Designing a nanobody against a loop-rich site on a sulfurtransferase

A surface made mostly of loops poses a chemical problem: its charged groups and exposed backbone are already well solvated, and a binder must repay the cost of displacing that water. The thiosulfate/3-mercaptopyruvate sulfurtransferase of Corynebacterium cystitidis presents such a site, and the binder here is a 120-residue nanobody. All structures and binding outcomes are computational estimates, and none has been measured.

Target sequence: MELLITPDQLRFLRERAAVVVFHASMGPNPPTQVMCGAYVADLEGDFSDASDPLPHTVPHQIQEVFASYGVSEDTPVVVYDSDGATAARIWWLARVAGVRDVALLDGGLNAWVSAGGELCAPQDKPATPGSFLSSPTWSLLVDADEVERTDRTVVDARSHDRFTGVVEEPRPGLRCGHIPGSRNVPYTEVYNPDGTFKTPEELAKLFPDDHLVFSCGSGVTACVDAFAATLAGRKDLVVYEGSWSQWGRPDSGREIATKATR

Starting nanobody: QVQLVESGGGLVQAGGSLRLSCAASGSILKILAMGWYRQAPGKQREVVATSTSRGRIYYADSVKGRFTISRDNDKNTVDLQMNNLKPEDTADYYCRAKVWISERYWVEYWGQGTQVTVSS

This is the structural model for those sequences.
């Protein structure tokens, strides 16, 4: 299965295989209308560690989370969202869990609806869980110590204004700026105006390096840049989950950079 | 602005019980999670129990079967019923809440703590 799938390709795949589809979301109000047959993958619920003080970190039991939706290592999985911000996080977590076939629906919910796709209430979890035989690939996630010593280029998926420190962070108490030496690729830049991903050739211009660490506010939109870099053919990719919510704390002991210019 | 106020700490004999309570007040859109952490002298703060708005409850292994967390969403409170207390449960107990401050962001708040001392 390709990394990107169209609505027509998804319809064809669903006719031939038992595909699990996730509508990825975050925020206080989960969606009530999703692609018919889809589950909600809630980054405020099962798909994040509720005990972690940092926002949106991976659950220790990530394989059990996917398995509770009937997912196994060989289950085809398709993920989409409504705003381009969350689906790639579920894709990344599926890779950590060991799912072999996971794709994003290109253009998300809007593309599905524009192609005449049906909407329904979210599916309840199935009675029969899936299973995983392998251990999770935890090396796809890195901590602040790893970021500080890395030779990888750090890529920040936050808006340019947050990166340069000209606006306050939406989470109170965080310093304004970025990880020293990092490059800014706001996650919105990986998309065309219609919400589809840019071509691999276009994306390669945004990610010229093959060894990348992705950061953002909480490790969610960092995964959008990681997915785009994967489309561009980049190979050595990891996500810093703590992101600015950790690094930007005044008591973190980490150096920050700011720019006086835009 | 959100404030968390703990109550219910004190001195108790081993095998006894205490009930901690925490109330959240202020500018609250919605509460994602509330929970209890503790810090013994010379140790790092550790999770005791958490409860989320999605109904997920976590307990540390050291307290499973002895402690019970409960929430009242109407009052924005979280309680911790602590039974069969042991001297190793002696610590400062802190309330924590994850609170939506907007449609996009939640923030973590902490209370000032309440002392629990379990004598042998």
């Amino acid at each position: 299965m390709e990394l990107l799938i169209t609505p027509d390709q998804l319809r064809f795949l669903r006719e031939r295989a038992a595909v699990v589809v996730f509508h990825a979301s975050m925020g206080p109000n989960p969606p009530t209308q999703v692609m018919c047959g889809a589950y909600v993958a809630d980054l405020e619920g099962d798909f994040s560690d509720a005990s972690d003080p940092l926002p949106h970190t991976v659950p220790h039991q990530i394989q059990e989370v996917f398995a509770s939706y009937g997912v196994s290592e060989d289950t085809p999985v398709v993920v989409y969202d409504s705003d381009g911000a969350t689906a790639a996080r579920i894709w990344w977590l599926a890779r950590v869990a060991g799912v072999r076939d996971v794709a994003l629906l290109d253009g998300g919910l809007n593309a599905w609806v524009s192609a005449g796709g049906e909407l329904c209430a979210p599916q309840d979890k199935p009675a029969t869980p899936g299973s995983f035989l392998s251990s999770p690939t935890w090396s796809l996630l890195v901590d602040a110590d790893e970021v500080e010593r890395t030779d990888r280029t750090v890529v920040d998926a936050r808006s340019h204004d947050r990166f340069t420190g000209v606006v306050e962070e939406p989470r109170p108490g965080l310093r304004c700026g970025h990880i020293p030496g990092s490059r800014n690729v706001p996650y919105t830049e990986v998309y065309n105006p219609d919400g589809t991903f840019k071509t691999p050739e276009e994306l390669a211009k945004l990610f010229p390096d093959d060894h990348l660490v992705f950061s953002c506010g909480s490790g969610v939109t960092a995964c959008v840049d990681a997915f785009a870099a994967t489309l561009a053919g980049r190979k050595d990719l990891v996500v810093y989950e703590g992101s600015w919510s950790q690094w930007g704390r005044p008591d973190s002991g980490r150096e920050i950079a700011t720019k006086a210019t835009r | 602005q959100v404030q968390l106020v703990e109550s219910g700490g004190g001195l108790v004999q081993a095998g006894g019980s205490l009930r901690l309570s925490c109330a959240a007040s202020g500018s609250i859109l919605k509460i994602l999670a509330m929970g209890w952490y503790r810090q013994a002298p010379g140790k790092q703060r550790e999770v005791v129990a958490t409860s989320t708005s999605r109904g997920r409850i976590y307990y540390a292994d050291s307290v499973k079967g002895r402690f019970t967390i409960s929430r009242d969403n109407d009052k924005n409170t979280v309680d911790l019923q602590m039974n069969n207390l042991k001297p190793e449960d002696t610590a400062d107990y802190y309330c924590r809440a994850k609170v939506w401050i907007s449609e996009r962001y939640w923030v973590e708040y902490w209370g000032q703590g309440t002392q629990v001392t379990v004598s042998s």

Residues are numbered sequentially along each chain, not by an antibody scheme. The starting design, which cannot be placed reliably on the target, serves as the current lead until a step improves on it.

1. Against the current lead, W106Q is predicted to make a poorer binder. The mutation replaces a large aromatic ring in CDR3 with a polar amide. Neither design has a dependable binding geometry, so contacts cannot explain the loss.

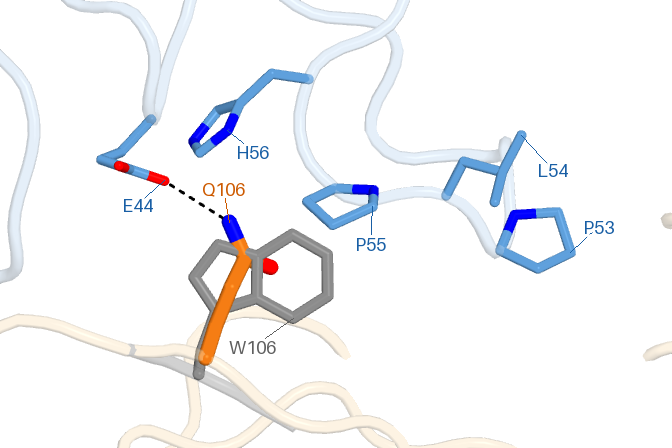
W106Q is shown with the old side chain gray, the new one orange, and target residues E44, P53, L54, P55 and H56 blue. The close-ups each come from a single predicted structure, whose polar contacts are dashed; a bond that most other predictions lack is treated as absent in the text.

2. For L32I, the computed verdict is a loss. This CDR1 residue stays hydrophobic while its branch moves closer to the backbone. The complex remains uncertain, leaving the cause open, and leucine stays.

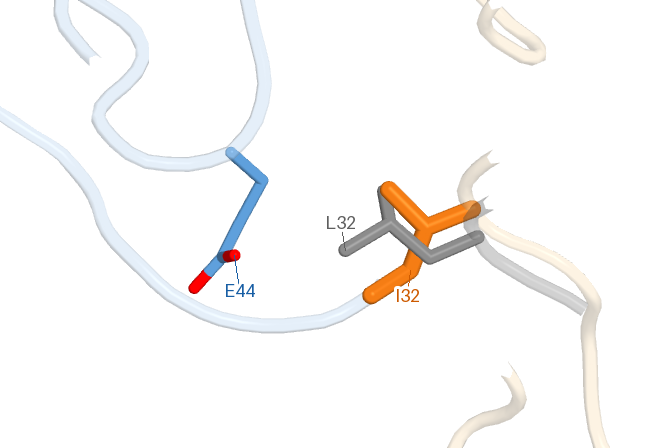
Binder mutation L32I is shown with target E44.

3. With Y105K, predicted binding worsens. A CDR3 aromatic ring gives way to a flexible, positively charged chain, again without a reliable interface to interpret. The mutation is dropped.

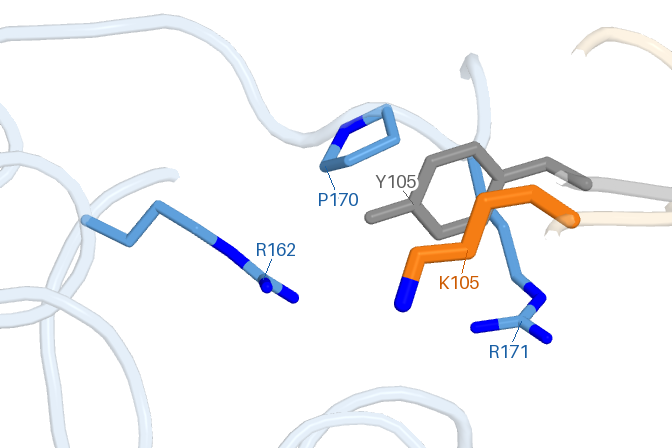
Y105K is shown with target R162, P170 and R171.

4. Y105D and E108V are evaluated together, and the prediction is unfavorable. The pair puts a negative charge at one CDR3 position and removes it from another. No trustworthy complex emerges and neither mutation can be blamed alone, so the starting design stands.

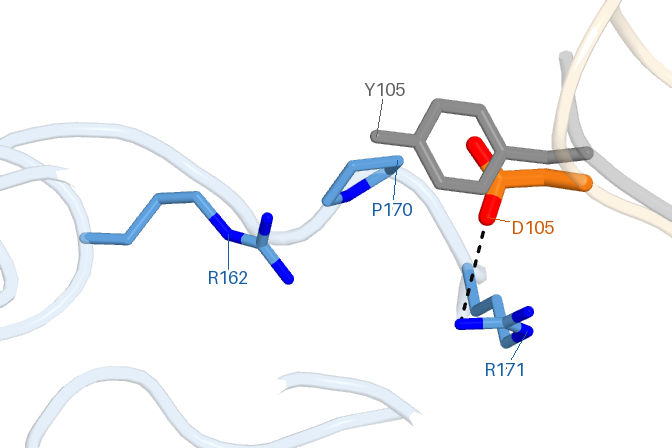
Y105D is shown with target R162, P170 and R171.

5. Together, L32H and R56I are predicted to make a far better binder than the current lead. A well-defined complex now appears, with H32 in CDR1 resting against target E44 and I56 in CDR2 covering target G45 and D46. Histidine plausibly suits an acidic neighbor better than leucine or isoleucine does, while the target's glycine leaves room for close packing. The two contributions cannot be separated, and both mutations are carried forward.

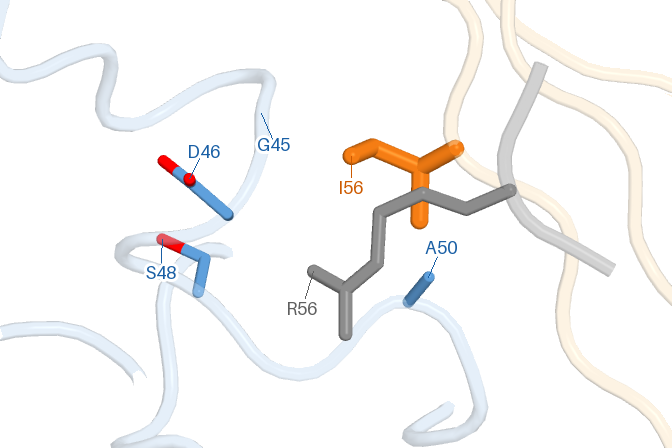
R56I is shown with target G45, D46, S48 and A50.

6. W106Q, applied to this new lead, is computed to be about neutral. Glutamine preserves tryptophan's hydrogen bond to target E44 but gives up its packing against target P55. Binder H32 and R96 gain backbone hydrogen bonds to the target and binder T50 meets target S51, while binder K30 loses its bond to target P28. These changes may offset one another, and tryptophan stays.

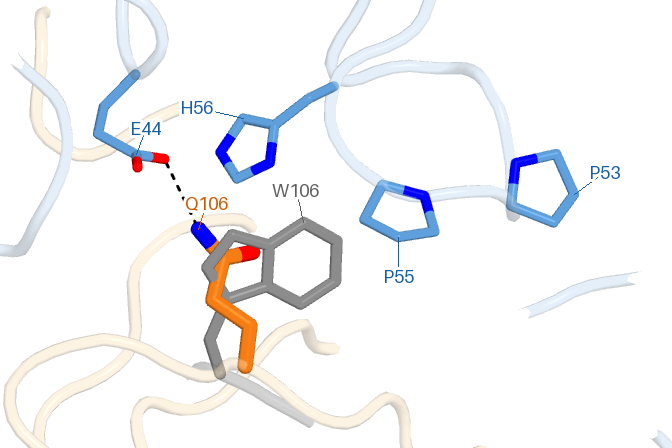
W106Q is shown with target E44, P53, P55 and H56.

7. With K98R, predicted binding improves. In CDR3, lysine hydrogen-bonds to the backbone of target A50, whereas arginine bonds to the backbone of both A50 and D52 and also lies against A50. Its broad guanidinium group probably bridges the loop's carbonyls more readily. Binder H32, T50 and R96 also gain contacts, although W106 loses its bond to target E44. R98 joins the current lead.

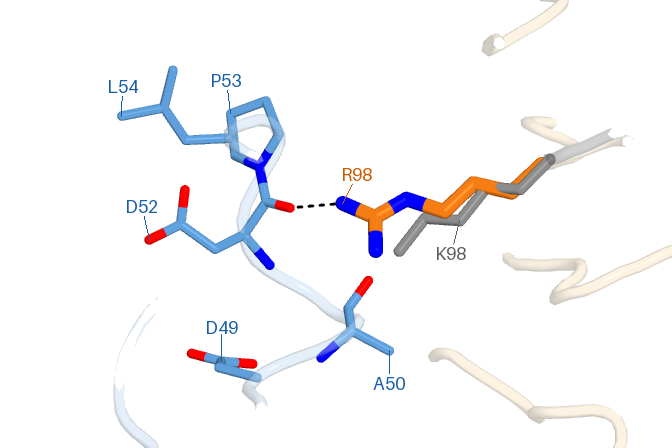
K98R is shown with target D49, A50, D52, P53 and L54.

8. The predicted effect of T50V is favorable, and it is kept. Both residues at this CDR2 position contact target A50. Valine replaces threonine's hydroxyl with a methyl, which may avoid burying a polar group against alanine. Elsewhere, binder W106 recovers its bond to target E44, and binder R98 loses its bond to target A50.

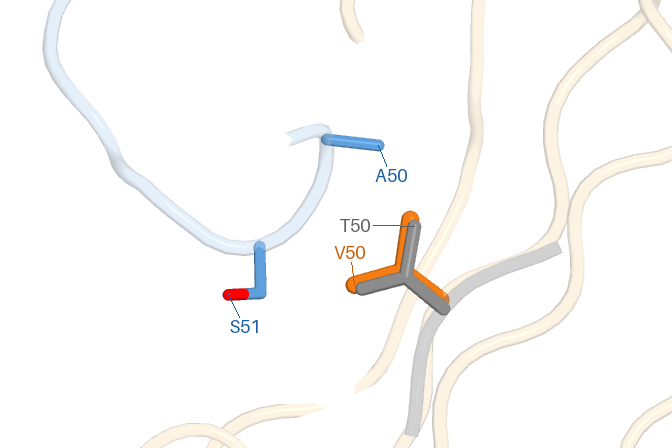
Binder mutation T50V is shown with target A50 and S51.

9. Against the current lead, E108D is predicted to give a better binder, and it is carried forward. Direct contacts explain little: this CDR3 glutamate only grazes target D52 and P53, and aspartate only P53. The shorter side chain may act indirectly, since binder H32 and R98 gain hydrogen bonds to the backbone of target E44 and P53, respectively.

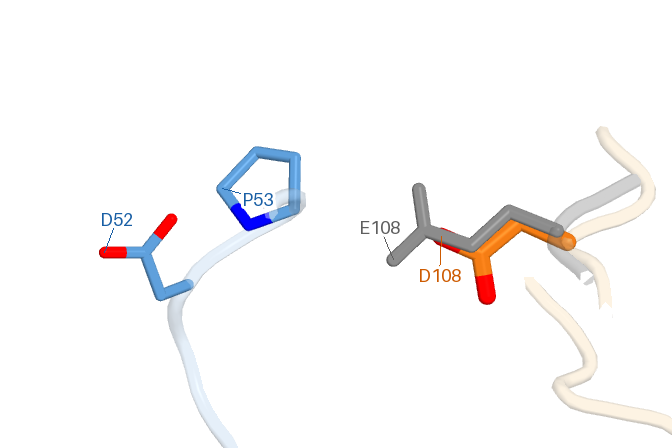
E108D is shown with target D52 and P53.

10. For V50T with I56S, the computed verdict is a loss, and both are discarded. Threonine still meets target A50, but serine scarcely reaches target D46, where isoleucine covers both G45 and D46. Binder K30 loses its backbone bond to target P28, and binder R98 trades one to target P53 for one to A50. Undoing step 8 probably contributes, and serine's own share is unknown.

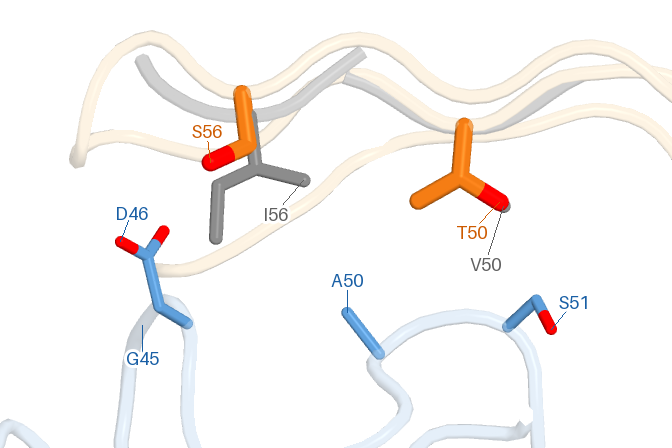
V50T and I56S are shown with target G45, D46, A50 and S51.

11. With R104L and Y105N, modelled binding worsens. In CDR3, arginine only brushes target Y187, and leucine makes no lasting contact. Tyrosine lies against target P170 and R171, which the smaller asparagine hardly reaches. Losing that aromatic surface is a plausible cause, despite new packing between binder W106 and target H56, but neither mutation is isolated. Both are dropped.

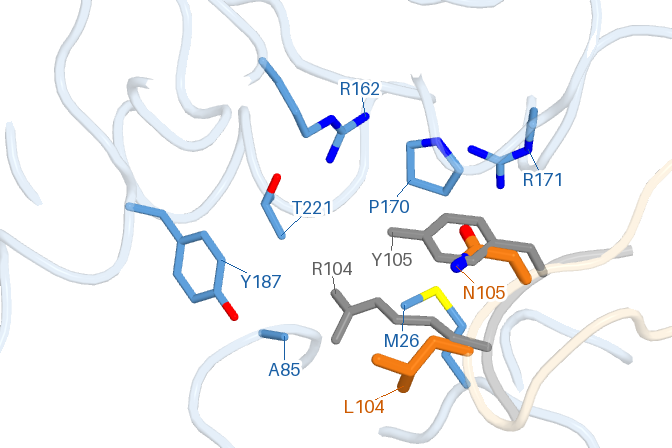
R104L and Y105N are shown with target residues including R162, P170, R171 and Y187.

12. W106Q is evaluated on the current lead, and the prediction is roughly neutral. Again the hydrogen bond to target E44 survives and the packing against target P55 disappears. Binder Y58 gains bonds to the backbone of target S48 and A50, binder V50 shifts toward target S51, and binder K30 loses its bond to target P28. Such adjustments may compensate for the missing ring, but the mutation is not adopted.

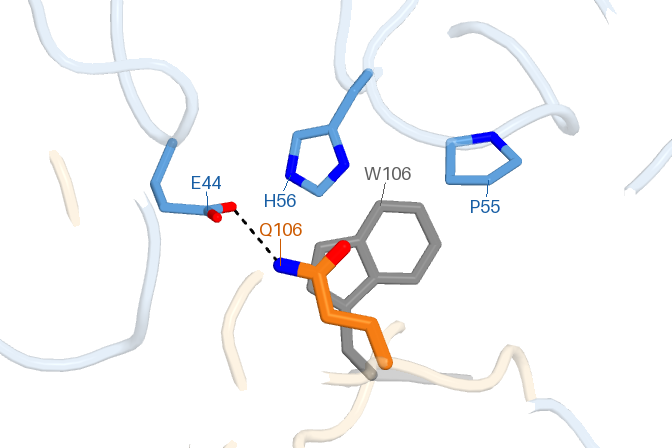
W106Q is shown with target E44, P55 and H56.

13. Y58H is predicted to leave binding essentially unchanged. Either ring at this CDR2 position rests on target S51, suggesting that the smaller one suffices. Binder V50 gains contact with S51, while binder R98 loses its bond to target P53. Tyrosine is retained.

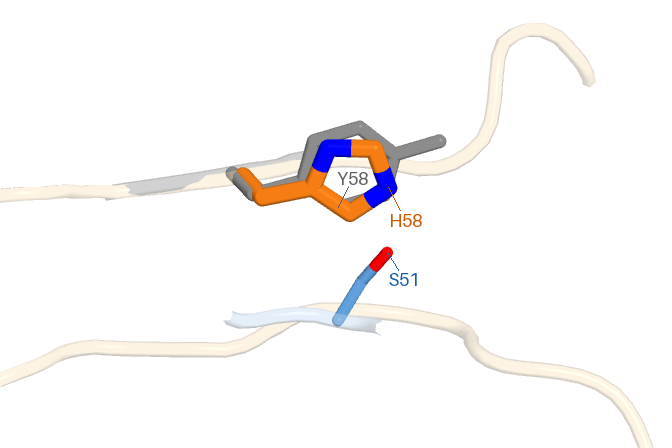
Y58H is shown with target S51.

14. For I56N, the computed verdict is about neutral, and isoleucine stays. Asparagine keeps the contact with target G45 and exchanges packing against target D46 for a hydrogen bond, so the position apparently need not be hydrophobic. Binder V50 and R98 gain contacts, while binder K30 loses its bond to target P28.

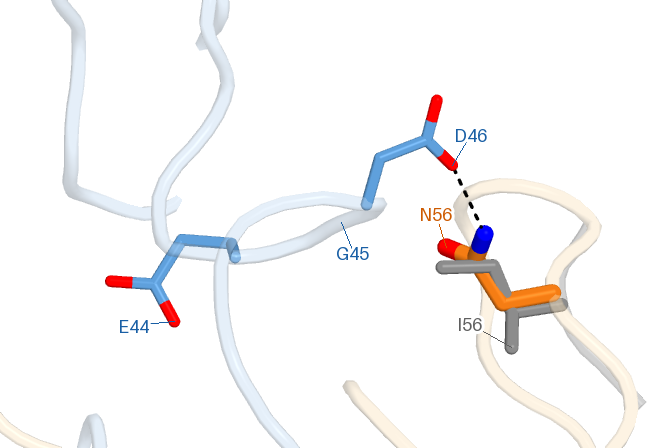
I56N is shown with target E44, G45 and D46.

The best design overall comes from step 9 and carries L32H, T50V, R56I, K98R and E108D. It has a confidently modelled interface and is predicted to bind far better than the start.

Final nanobody: QVQLVESGGGLVQAGGSLRLSCAASGSILKIHAMGWYRQAPGKQREVVAVSTSRGIIYYADSVKGRFTISRDNDKNTVDLQMNNLKPEDTADYYCRARVWISERYWVDYWGQGTQVTVSS

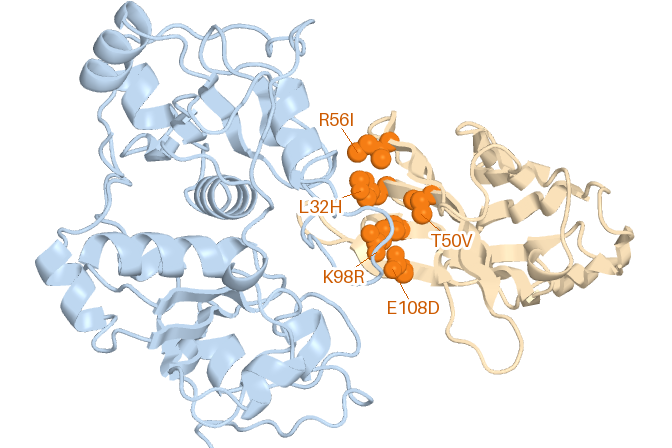
The final complex is shown with the target pale blue, the binder pale orange, and side chains that differ from the start as orange spheres.

The predictions favor a binder that offers hydrogen-bond donors to this target's exposed backbone and acidic groups. Arginine at binder position 98 engages the backbone of target D52 and P53, with binder R96 and framework Y37 bonding to the same loop. Histidine at 32, introduced only in a pair, meets target E44. Binder R54, never varied, forms a salt bridge with target D42 and joins binder K30 in bonding to the backbone of target P28.

Around these bonds, the predictions favor close packing: valine over threonine at binder position 50, isoleucine or asparagine at 56, and tyrosine or histidine at 58. Binder W100, I101, Y105 and V107 cover target prolines. At binder position 106, either tryptophan or glutamine serves once the interface is established, and at the peripheral position 108 aspartate is preferred to glutamate. The predictions argue against pairing threonine at 50 with serine at 56, and against replacing Y105 with lysine, aspartate or asparagine, although only lysine is tested alone, and without a reliable complex.